Side-chain changes in a minibinder against an archaeal nucleotidyl transferase domain

The target was a polymerase nucleotidyl transferase domain-containing protein from a Candidatus Bathyarchaeota archaeon.

Target sequence: MPGGRWKMRRRCSGSWESRLRELLSGPNVEDLYEGLRGLLEELIARLSPVAVLVAGSLARGEFVRGMSDIDILILVREAPSDEERFSLASVGGVDVEMAIYGVDEVLMMAREGSFFILDALENGAVIYGRLPEGLRAFRRTGGTA

Starting binder sequence: DKEREEAVKKFLDENYDEIKDLVKKYGNLSDEDFEKLFELLKKYVVAKIAGKSPEIVKFPNLKNPKVREKLRKYLKKMKKMAGLQ

The predicted pose of the binder on its target:
């Protein structure tokens, strides 16, 4: 891989895999990377999400192996079918909870005061894509939903 | 191992009506969809006790995040009762 200024990839290793690996850099969680990457790769390929956020204790660096779950919020352009809204998987013995919502649905849930959604928007780590402008503006005003 | 599996199955069976009432009160599930969900949760926990990778559980017809939060609490109770963490 060239170390020069070509490609611009060196400047901001913006791949979602790199961001995920950085989030899982601690010794308690680094073994989860390959399993979680594989799980997310499948979801990203199938759903073409607008953004993927990791929330909860993992995002805050407070993850406790054996006690904590991994929470993932997956934002899609159009509201998904009911069969695609919530999934539970296991990676390295850790429960991984995946919530899949349309952007408009997330906006409505944030305005209704959903603690999960508000916490994910405020404290979550965006590993894939970008938050839509409407959600960034909401988060940027910092107010109550 | 087998003892823990039997304990989880007994716990789930003993709490079947409470879990059903919770899901039906806050979720929009038919009896058939609930039965399917309940069996998937049982298989999921049993696989984890056995040290295996369970199949992904997709929760049909669960739009309401409050139902998700309550089911998550039940899952944690089941894991604690079975000696899983």
């Amino acid at each position: 891989m060239p170390g020069g200024r070509w490609k611009m990839r060196r400047r901001c290793s913006g791949s979602w895999e790199s961001r995920l690996r950085e989030l899982l850099s601690g010794p308690n969680v680094e073994d989860l990377y390959e399993g979680l990457r594989g799980l997310l790769e499948e979801l990203i390929a199938r759903l073409s999400p607008v953004a993927v956020l990791v929330a909860g204790s993992l995002a805050r660096g407070e993850f406790v192996r054996g006690m904590s779950d991994i929470d993932i919020l997956i934002l899609v352009r159009e509201a998904p079918s009911d069969e695609e809204r919530f999934s539970l998987a296991s990676v390295g013995g850790v429960d991984v909870e995946m919530a899949i919502y349309g952007v408009d649905e997330v906006l409505m849930m944030a305005r209704e005061g959903s603690f999960f959604i508000l916490d994910a928007l405020e404290n979550g780590a965006v590993i894939y894509g970008r938050l839509p402008e409407g959600l960034r503006a909401f988060r940027r005003t910092g107010g109550t939903a | 191992d087998k003892e823990r599996e039997e304990a989880v199955k007994k716990f789930l069976d003993e709490n079947y009506d409470e879990i059903k009432d919770l899901v039906k009160k806050y979720g929009n599930l038919s009896d058939e969809d609930f039965e399917k969900l309940f069996e998937l949760l049982k298989k999921y926990v049993v696989a984890k006790i056995a040290g295996k990778s369970p199949e992904i559980v997709k929760f049909p017809n669960l739009k309401n995040p409050k139902v998700r939060e309550k089911l998550r609490k039940y899952l944690k109770k089941m894991k604690k009762m079975a000696g899983l963490q």

All structures and binding effects described here were computed, and none was observed experimentally.

(1) As a variant of the starting design, the F59->I mutant was predicted to be a weaker binder. The binder's loop residue F59 had packed against target strand residue F86 and shared a backbone hydrogen bond with it. The mutant could not be placed reliably, perhaps because branched isoleucine was a poor substitute for a flat aromatic ring. The change was discarded.

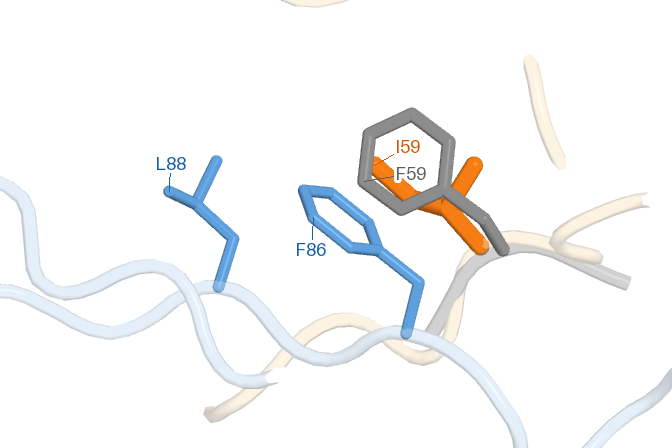
F59->I beside target F86 and L88, with the old side chain in gray, the new one in orange and target residues in blue. Only one of the repeated predictions is pictured each time, with dashes for its possible hydrogen bonds; the text follows the consensus of the predictions, so the two can differ.

(2) With Y44->F, I56->L and L75->S together, predicted binding got much worse, and none was kept. In the binder's second helix, Y44 had packed on target L88, A89 and D95, hydrogen-bonding to D95 and the A89 backbone. Binder L75 had also rested on target L88, which I56 only grazed. No reliable complex emerged. Losing the tyrosine hydroxyl or the leucine packing could each have been responsible.

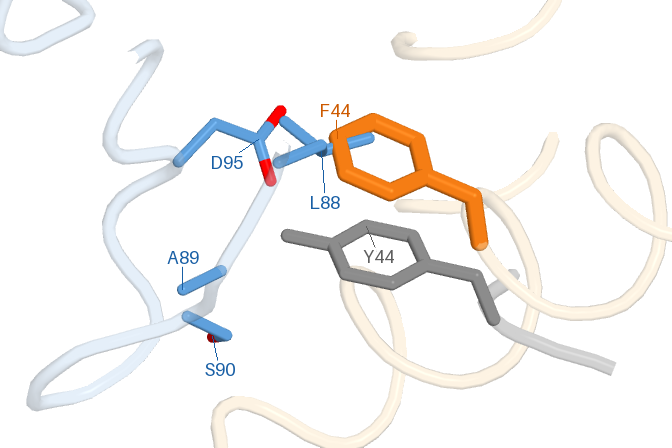
Y44->F, overlaid on the earlier design's pose, with target L88, A89, S90 and D95.

(3) The predicted effect of V57->A on binding was a large reduction, and valine was retained. This binder loop residue had paired its backbone with target L88. Alanine can form the same hydrogen bond, yet the mutant had no dependable binding mode, suggesting that valine's preference for an extended backbone helped to maintain the pairing.

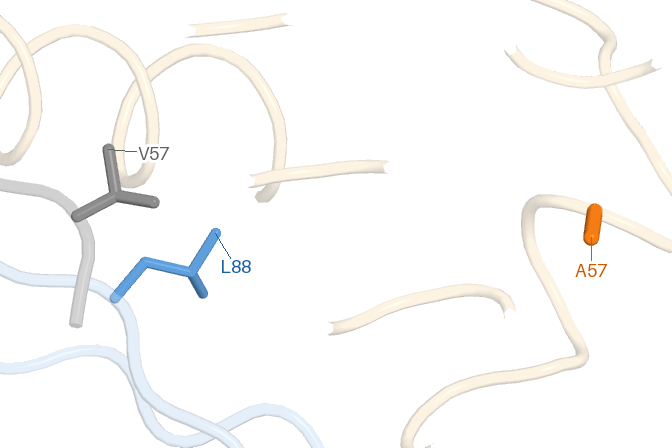
V57->A, overlaid on the earlier design's pose, with target L88.

(4) As far as predicted binding went, R68->F with R72->K was beneficial, and this mutant became the best design so far. In the binder's third helix, R68 had formed salt bridges with target D71 and E97 and packed on F86 and F116; F68 kept only the F86 contact. Binder K72 retained the arginine's salt bridges to target D71 and E97, but not to D69. Binder K58 and P65 gained packing on target E84 and Y101, respectively. An aromatic ring may have suited F86 while lysine sufficed for the acids, although neither change was tested alone.

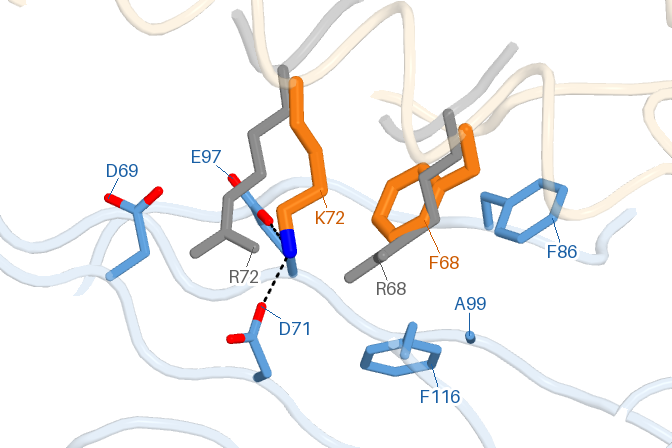
R68->F and R72->K with target D69, D71, F86, E97, A99 and F116.

(5) Much weaker binding was computed for K48->D, which was rejected. From the binder's second helix, K48 had made a salt bridge with target D95 and a hydrogen bond to the G93 backbone. The mutant's position was uncertain. Aspartate probably removed both interactions and set a negative charge near an acidic surface.

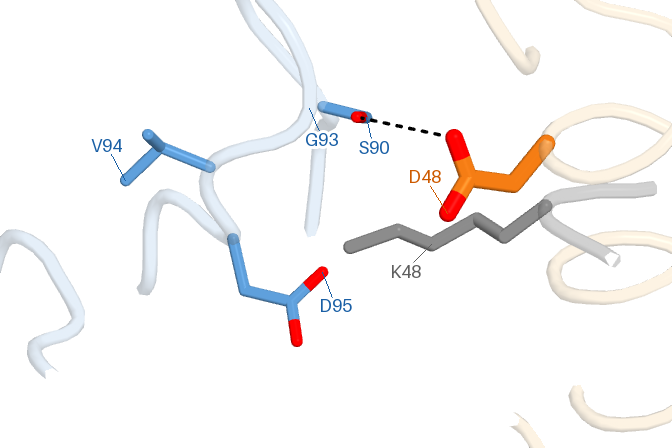
K48->D with target S90, G93, V94 and D95.

(6) With F38->I present, the binder's hold on the target was expected to tighten, and the change was carried forward. Neither residue at this position in the binder's second helix touched the target consistently, so the contacts did not explain the gain.

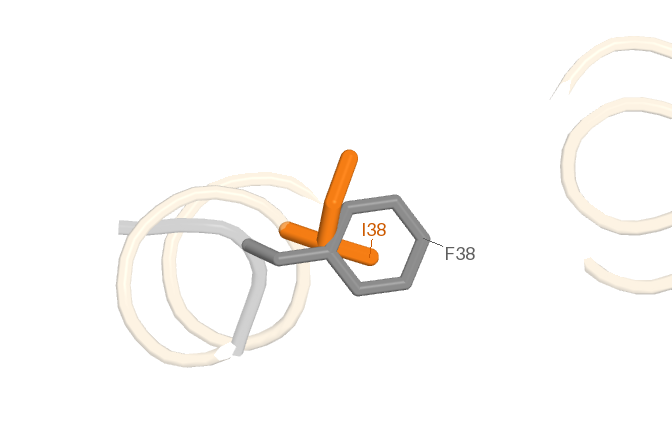
F38->I, with no target residue near enough to be drawn.

(7) Relative to the best design so far, the P54->L mutant was predicted to be a far weaker binder and was dropped. The binder's P54 had packed against target S90, and with leucine no trustworthy arrangement was found. Proline's compact, rigid ring may have shaped the loop leading into the backbone pairing.

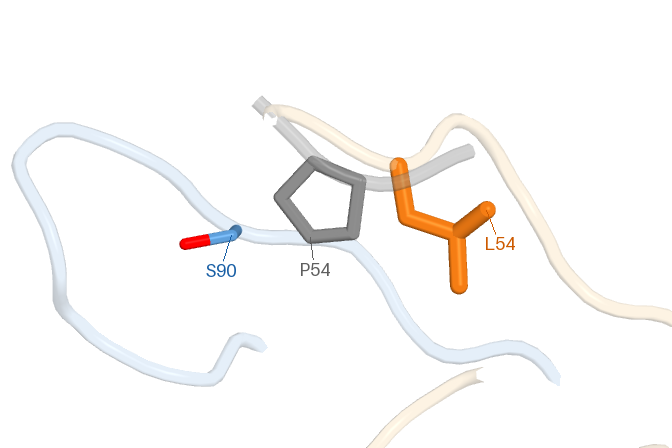
P54->L with target S90.

(8) When it came to P65->E with K76->R, predicted binding stayed about where it was, and the pair was not adopted. In the binder's third helix, E65 preserved the proline's packing on target M109 and added a hydrogen bond to S114. Binder R76 formed a salt bridge with target D69, which lysine had scarcely reached, and binder Q85 came to rest on target G66. These additional contacts brought no clear advantage.

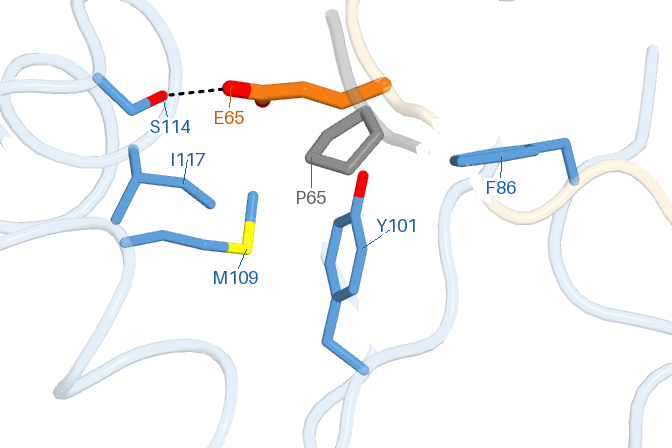
P65->E with target F86, Y101, M109, S114 and I117.

(9) The predicted effect of N64->S, P65->E and K70->F was an improvement, and all were carried forward. Binder E65 again packed on target M109 and hydrogen-bonded to S114. Binder position 64 only brushed target F86 before and after, while position 70 made no lasting contact. Since E65 had also appeared in the neutral mutant 8, its hydrogen bond could not simply be credited with the gain.

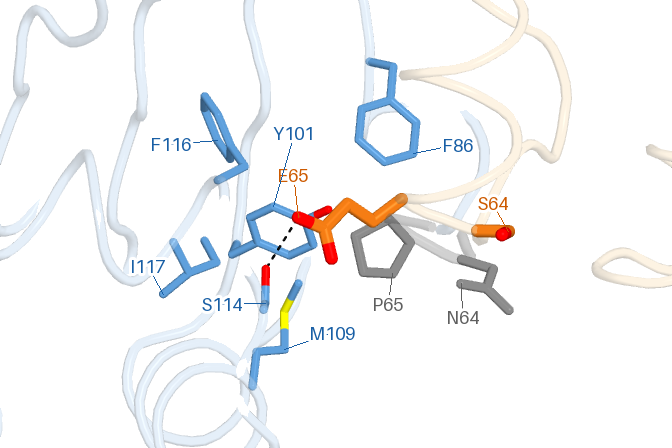
P65->E and N64->S with target F86, Y101, M109, S114, F116 and I117.

(10) For predicted binding, Y44->M with K48->P was highly detrimental, and both were rejected. Both original binder residues had engaged target S90 and D95, with Y44 also covering L88 and A89. The mutant lacked a reliable pose. Neither new side chain could supply the former polar interactions, and proline may also have distorted the helix.

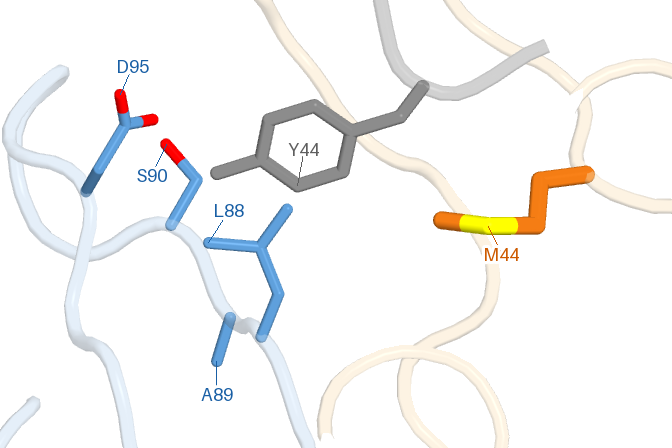
Y44->M, overlaid on the earlier design's pose, with target L88, A89, S90 and D95.

(11) Weaker binding was computed for E69->W with K72->R, and the pair was set aside. Binder R72 made the same salt bridges to target D71 and E97 as lysine. Binder E69 had lightly touched target F116, whereas tryptophan found no steady partner, and binder K63 lost its packing on target R85. The larger side chains thus added no contacts, but the cost could not be assigned to either.

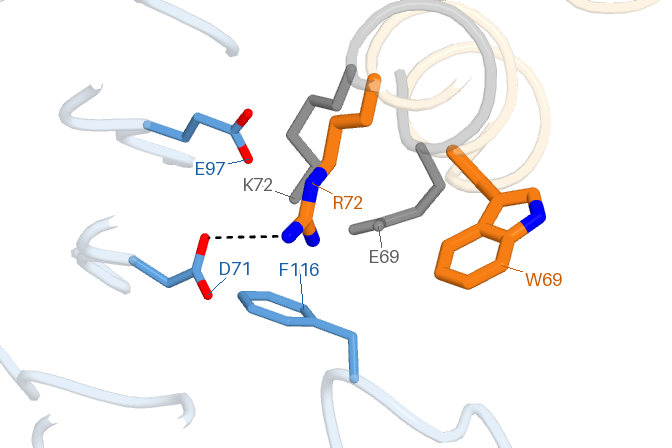
K72->R and E69->W with target D71, E97 and F116.

(12) With E65->D, the binder's hold was expected to loosen, so glutamate stayed. Aspartate still packed on target M109 and hydrogen-bonded to S114, but binder K63 lost contact with target R85. The shorter side chain may have kept its partners only by shifting the neighbouring loop.

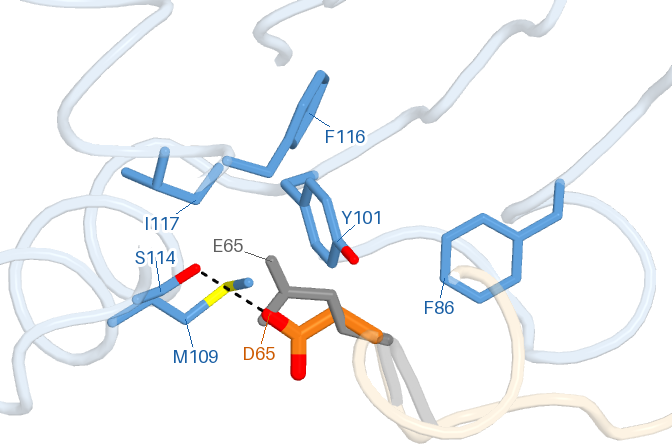
E65->D with target F86, Y101, M109, S114, F116 and I117.

(13) The mutant carrying K24->S and L62->I was predicted to be a stronger binder and became the best design so far. Position 24, in the binder's first helix, had no sustained target contact either way. In the binder loop, I62 packed on target F86 as leucine had, while binder F68 gained packing on target E97. Isoleucine may have adjusted the fit around F86, though its contribution was not isolated.

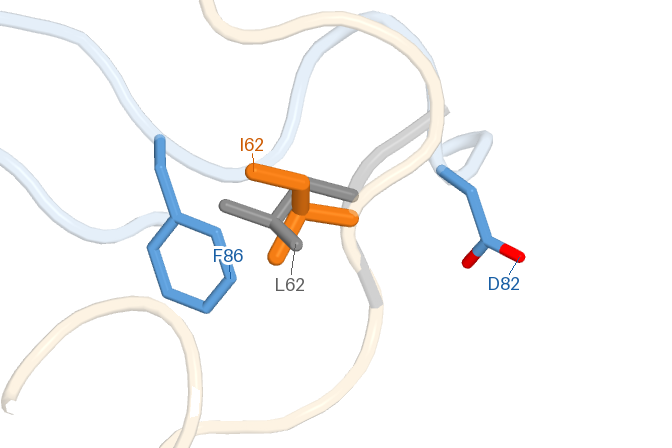
L62->I with target D82 and F86.

(14) With P54->I, V57->A and F68->L, predicted binding got far worse, and all were discarded. Binder P54 had packed on target S90, V57 on L88, and F68 on F86 and E97. The mutant could not be positioned with confidence. V57->A alone had been very damaging in mutant 3, as had replacing P54 in mutant 7, so little could be learned about L68.

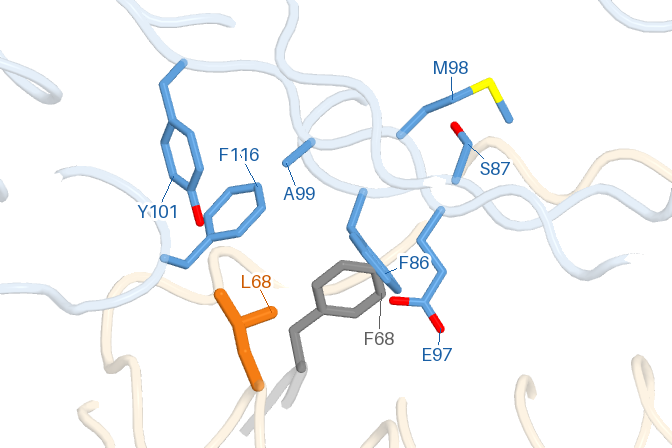
F68->L with target F86, S87, E97, M98, A99, Y101 and F116.

(15) Judged against the best design so far, the predicted effect of K79->N was an improvement, and it was kept. In the binder's third helix, a salt bridge and packing against target D95 gave way to a hydrogen bond with the same residue. Binder L75 gained packing on D95, while binder K48 lost its hydrogen bonds to target S90 and G93 but kept its D95 salt bridge. With that charge already paired, a shorter neutral side chain may have let the helix settle more snugly.

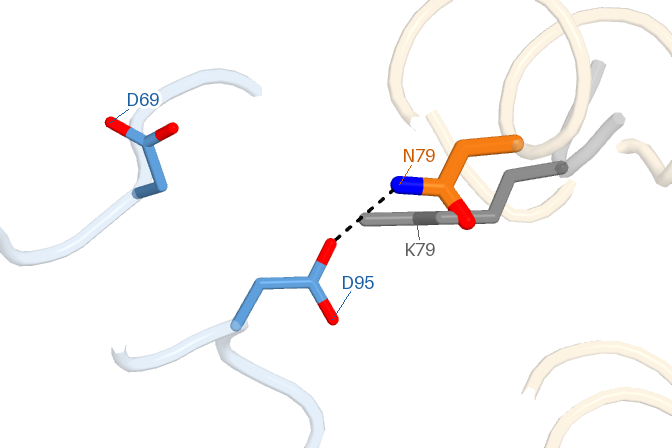
K79->N with target D69 and D95.

(16) N61->T with L84->F was strongly detrimental to predicted binding and was not retained. Binder loop residue N61 had packed on target E83, a contact threonine did not sustain; binder position 84 remained marginal to target G66. Binder K48, I56 and K58 gained packing on target S90, L39 and E84, respectively, but V57 lost its packing on target L88, as did F68 on M98. The binder appeared to have traded central contacts for less useful ones.

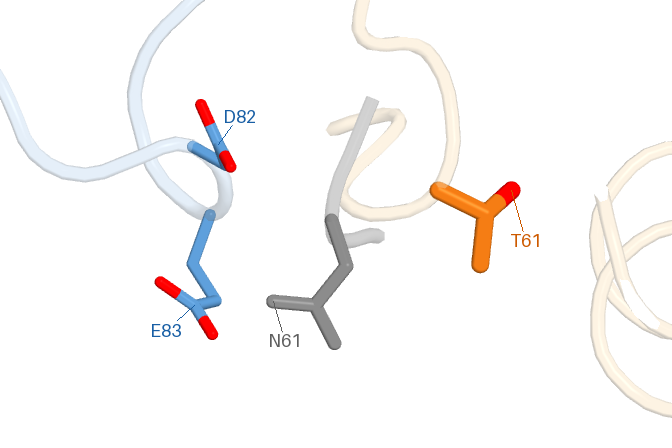
N61->T with target D82 and E83.

(17) Far weaker binding was computed for F59->M, F68->L and L75->Q, which were rejected. Binder M59 kept its backbone bond and packing with target F86 but lost L88. Binder L68 exchanged target E97 and M98 for Y101 while still touching F86, and binder Q75 kept target L88 but lost D95. Binder V57 and I62 also ceased packing on target L88 and F86, respectively. Together, the changes seem to have thinned the hydrophobic cover over these strand residues.

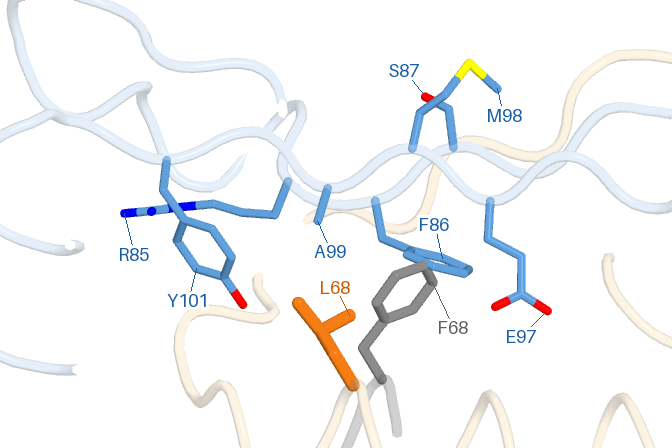
F68->L with target R85, F86, S87, E97, M98, A99 and Y101.

(18) With I56->L, I62->N and Q85->V present, the binder's hold was expected to loosen greatly, and none was adopted. Binder I62 had packed on target F86 and binder Q85 on target M67, whereas I56 made only glancing contacts. No credible complex was obtained. Polar asparagine beside F86 was a plausible cause, although I56->L had also been part of the much weaker mutant 2.

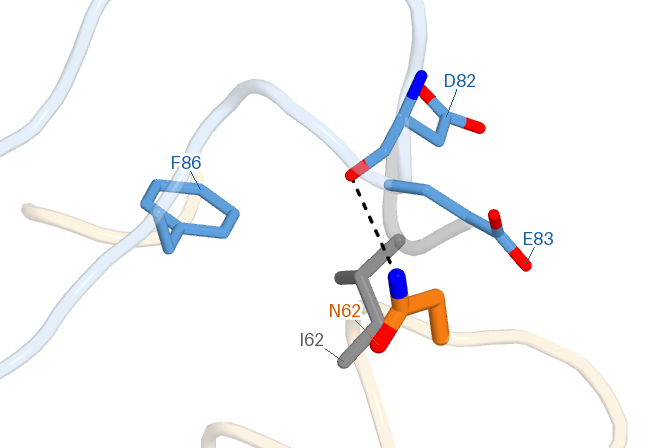
I62->N with target D82, E83 and F86.

(19) The mutant carrying E65->P, F68->R and E69->Q was predicted to be a weaker binder and was dropped. Binder P65 packed on target Y101, M109 and F116 but lacked the S114 hydrogen bond, and binder Q69 still only skimmed F116. Binder R68 regained salt bridges to target D71 and E97, while K72 lost its own to E97. Binder K63 moved from target D82 towards Y101 and the like-charged R85. Competition for E97 and charge repulsion may have outweighed the new contacts.

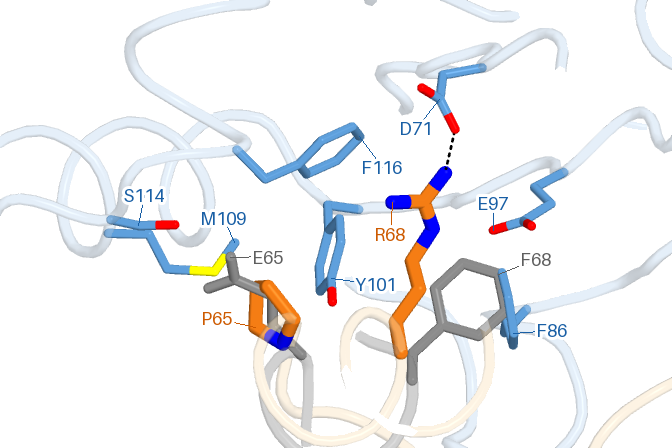
F68->R and E65->P with target D71, F86, E97, Y101, M109, S114 and F116.

The best design overall was mutant 15, which carried K24->S, F38->I, L62->I, N64->S, P65->E, R68->F, K70->F, R72->K and K79->N. It had a confidently modelled interface and was predicted to bind far better than the starting design.

Final binder sequence: DKEREEAVKKFLDENYDEIKDLVSKYGNLSDEDFEKLIELLKKYVVAKIAGKSPEIVKFPNIKSEKVFEFLKKYLKKMNKMAGLQ

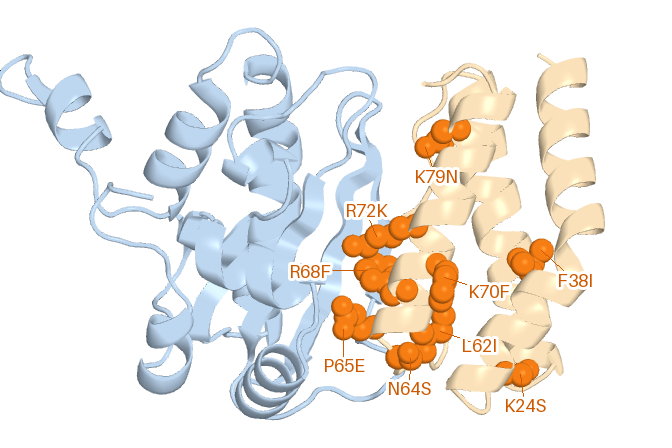
The final complex, with the target in pale blue, the binder in pale orange and side chains differing from the start as orange spheres.

The predictions favoured a binder that paired its backbone with target F86 and L88, through F59 and V57, and covered those residues with hydrophobic side chains. On the binder, this meant phenylalanine at 59 and 68, valine at 57, isoleucine at 62 and leucine at 75, with proline at 54 against target S90. Around target D95, they favoured the hydrogen-bonding Y44, the positive K48 and the neutral N79. Binder K72 served target D71 and E97, and glutamate was preferred to aspartate at binder position 65, beside target M109 and S114. The preferences at binder positions 44, 62, 68, 72 and 75 rested on combined changes and were less certain.

The predictions argued against an acid at binder position 48, replacing P54, shrinking V57, or thinning the packing on target F86 and L88. Extra salt bridges did not reliably improve predicted binding, whereas a change away from the interface, F38->I, did.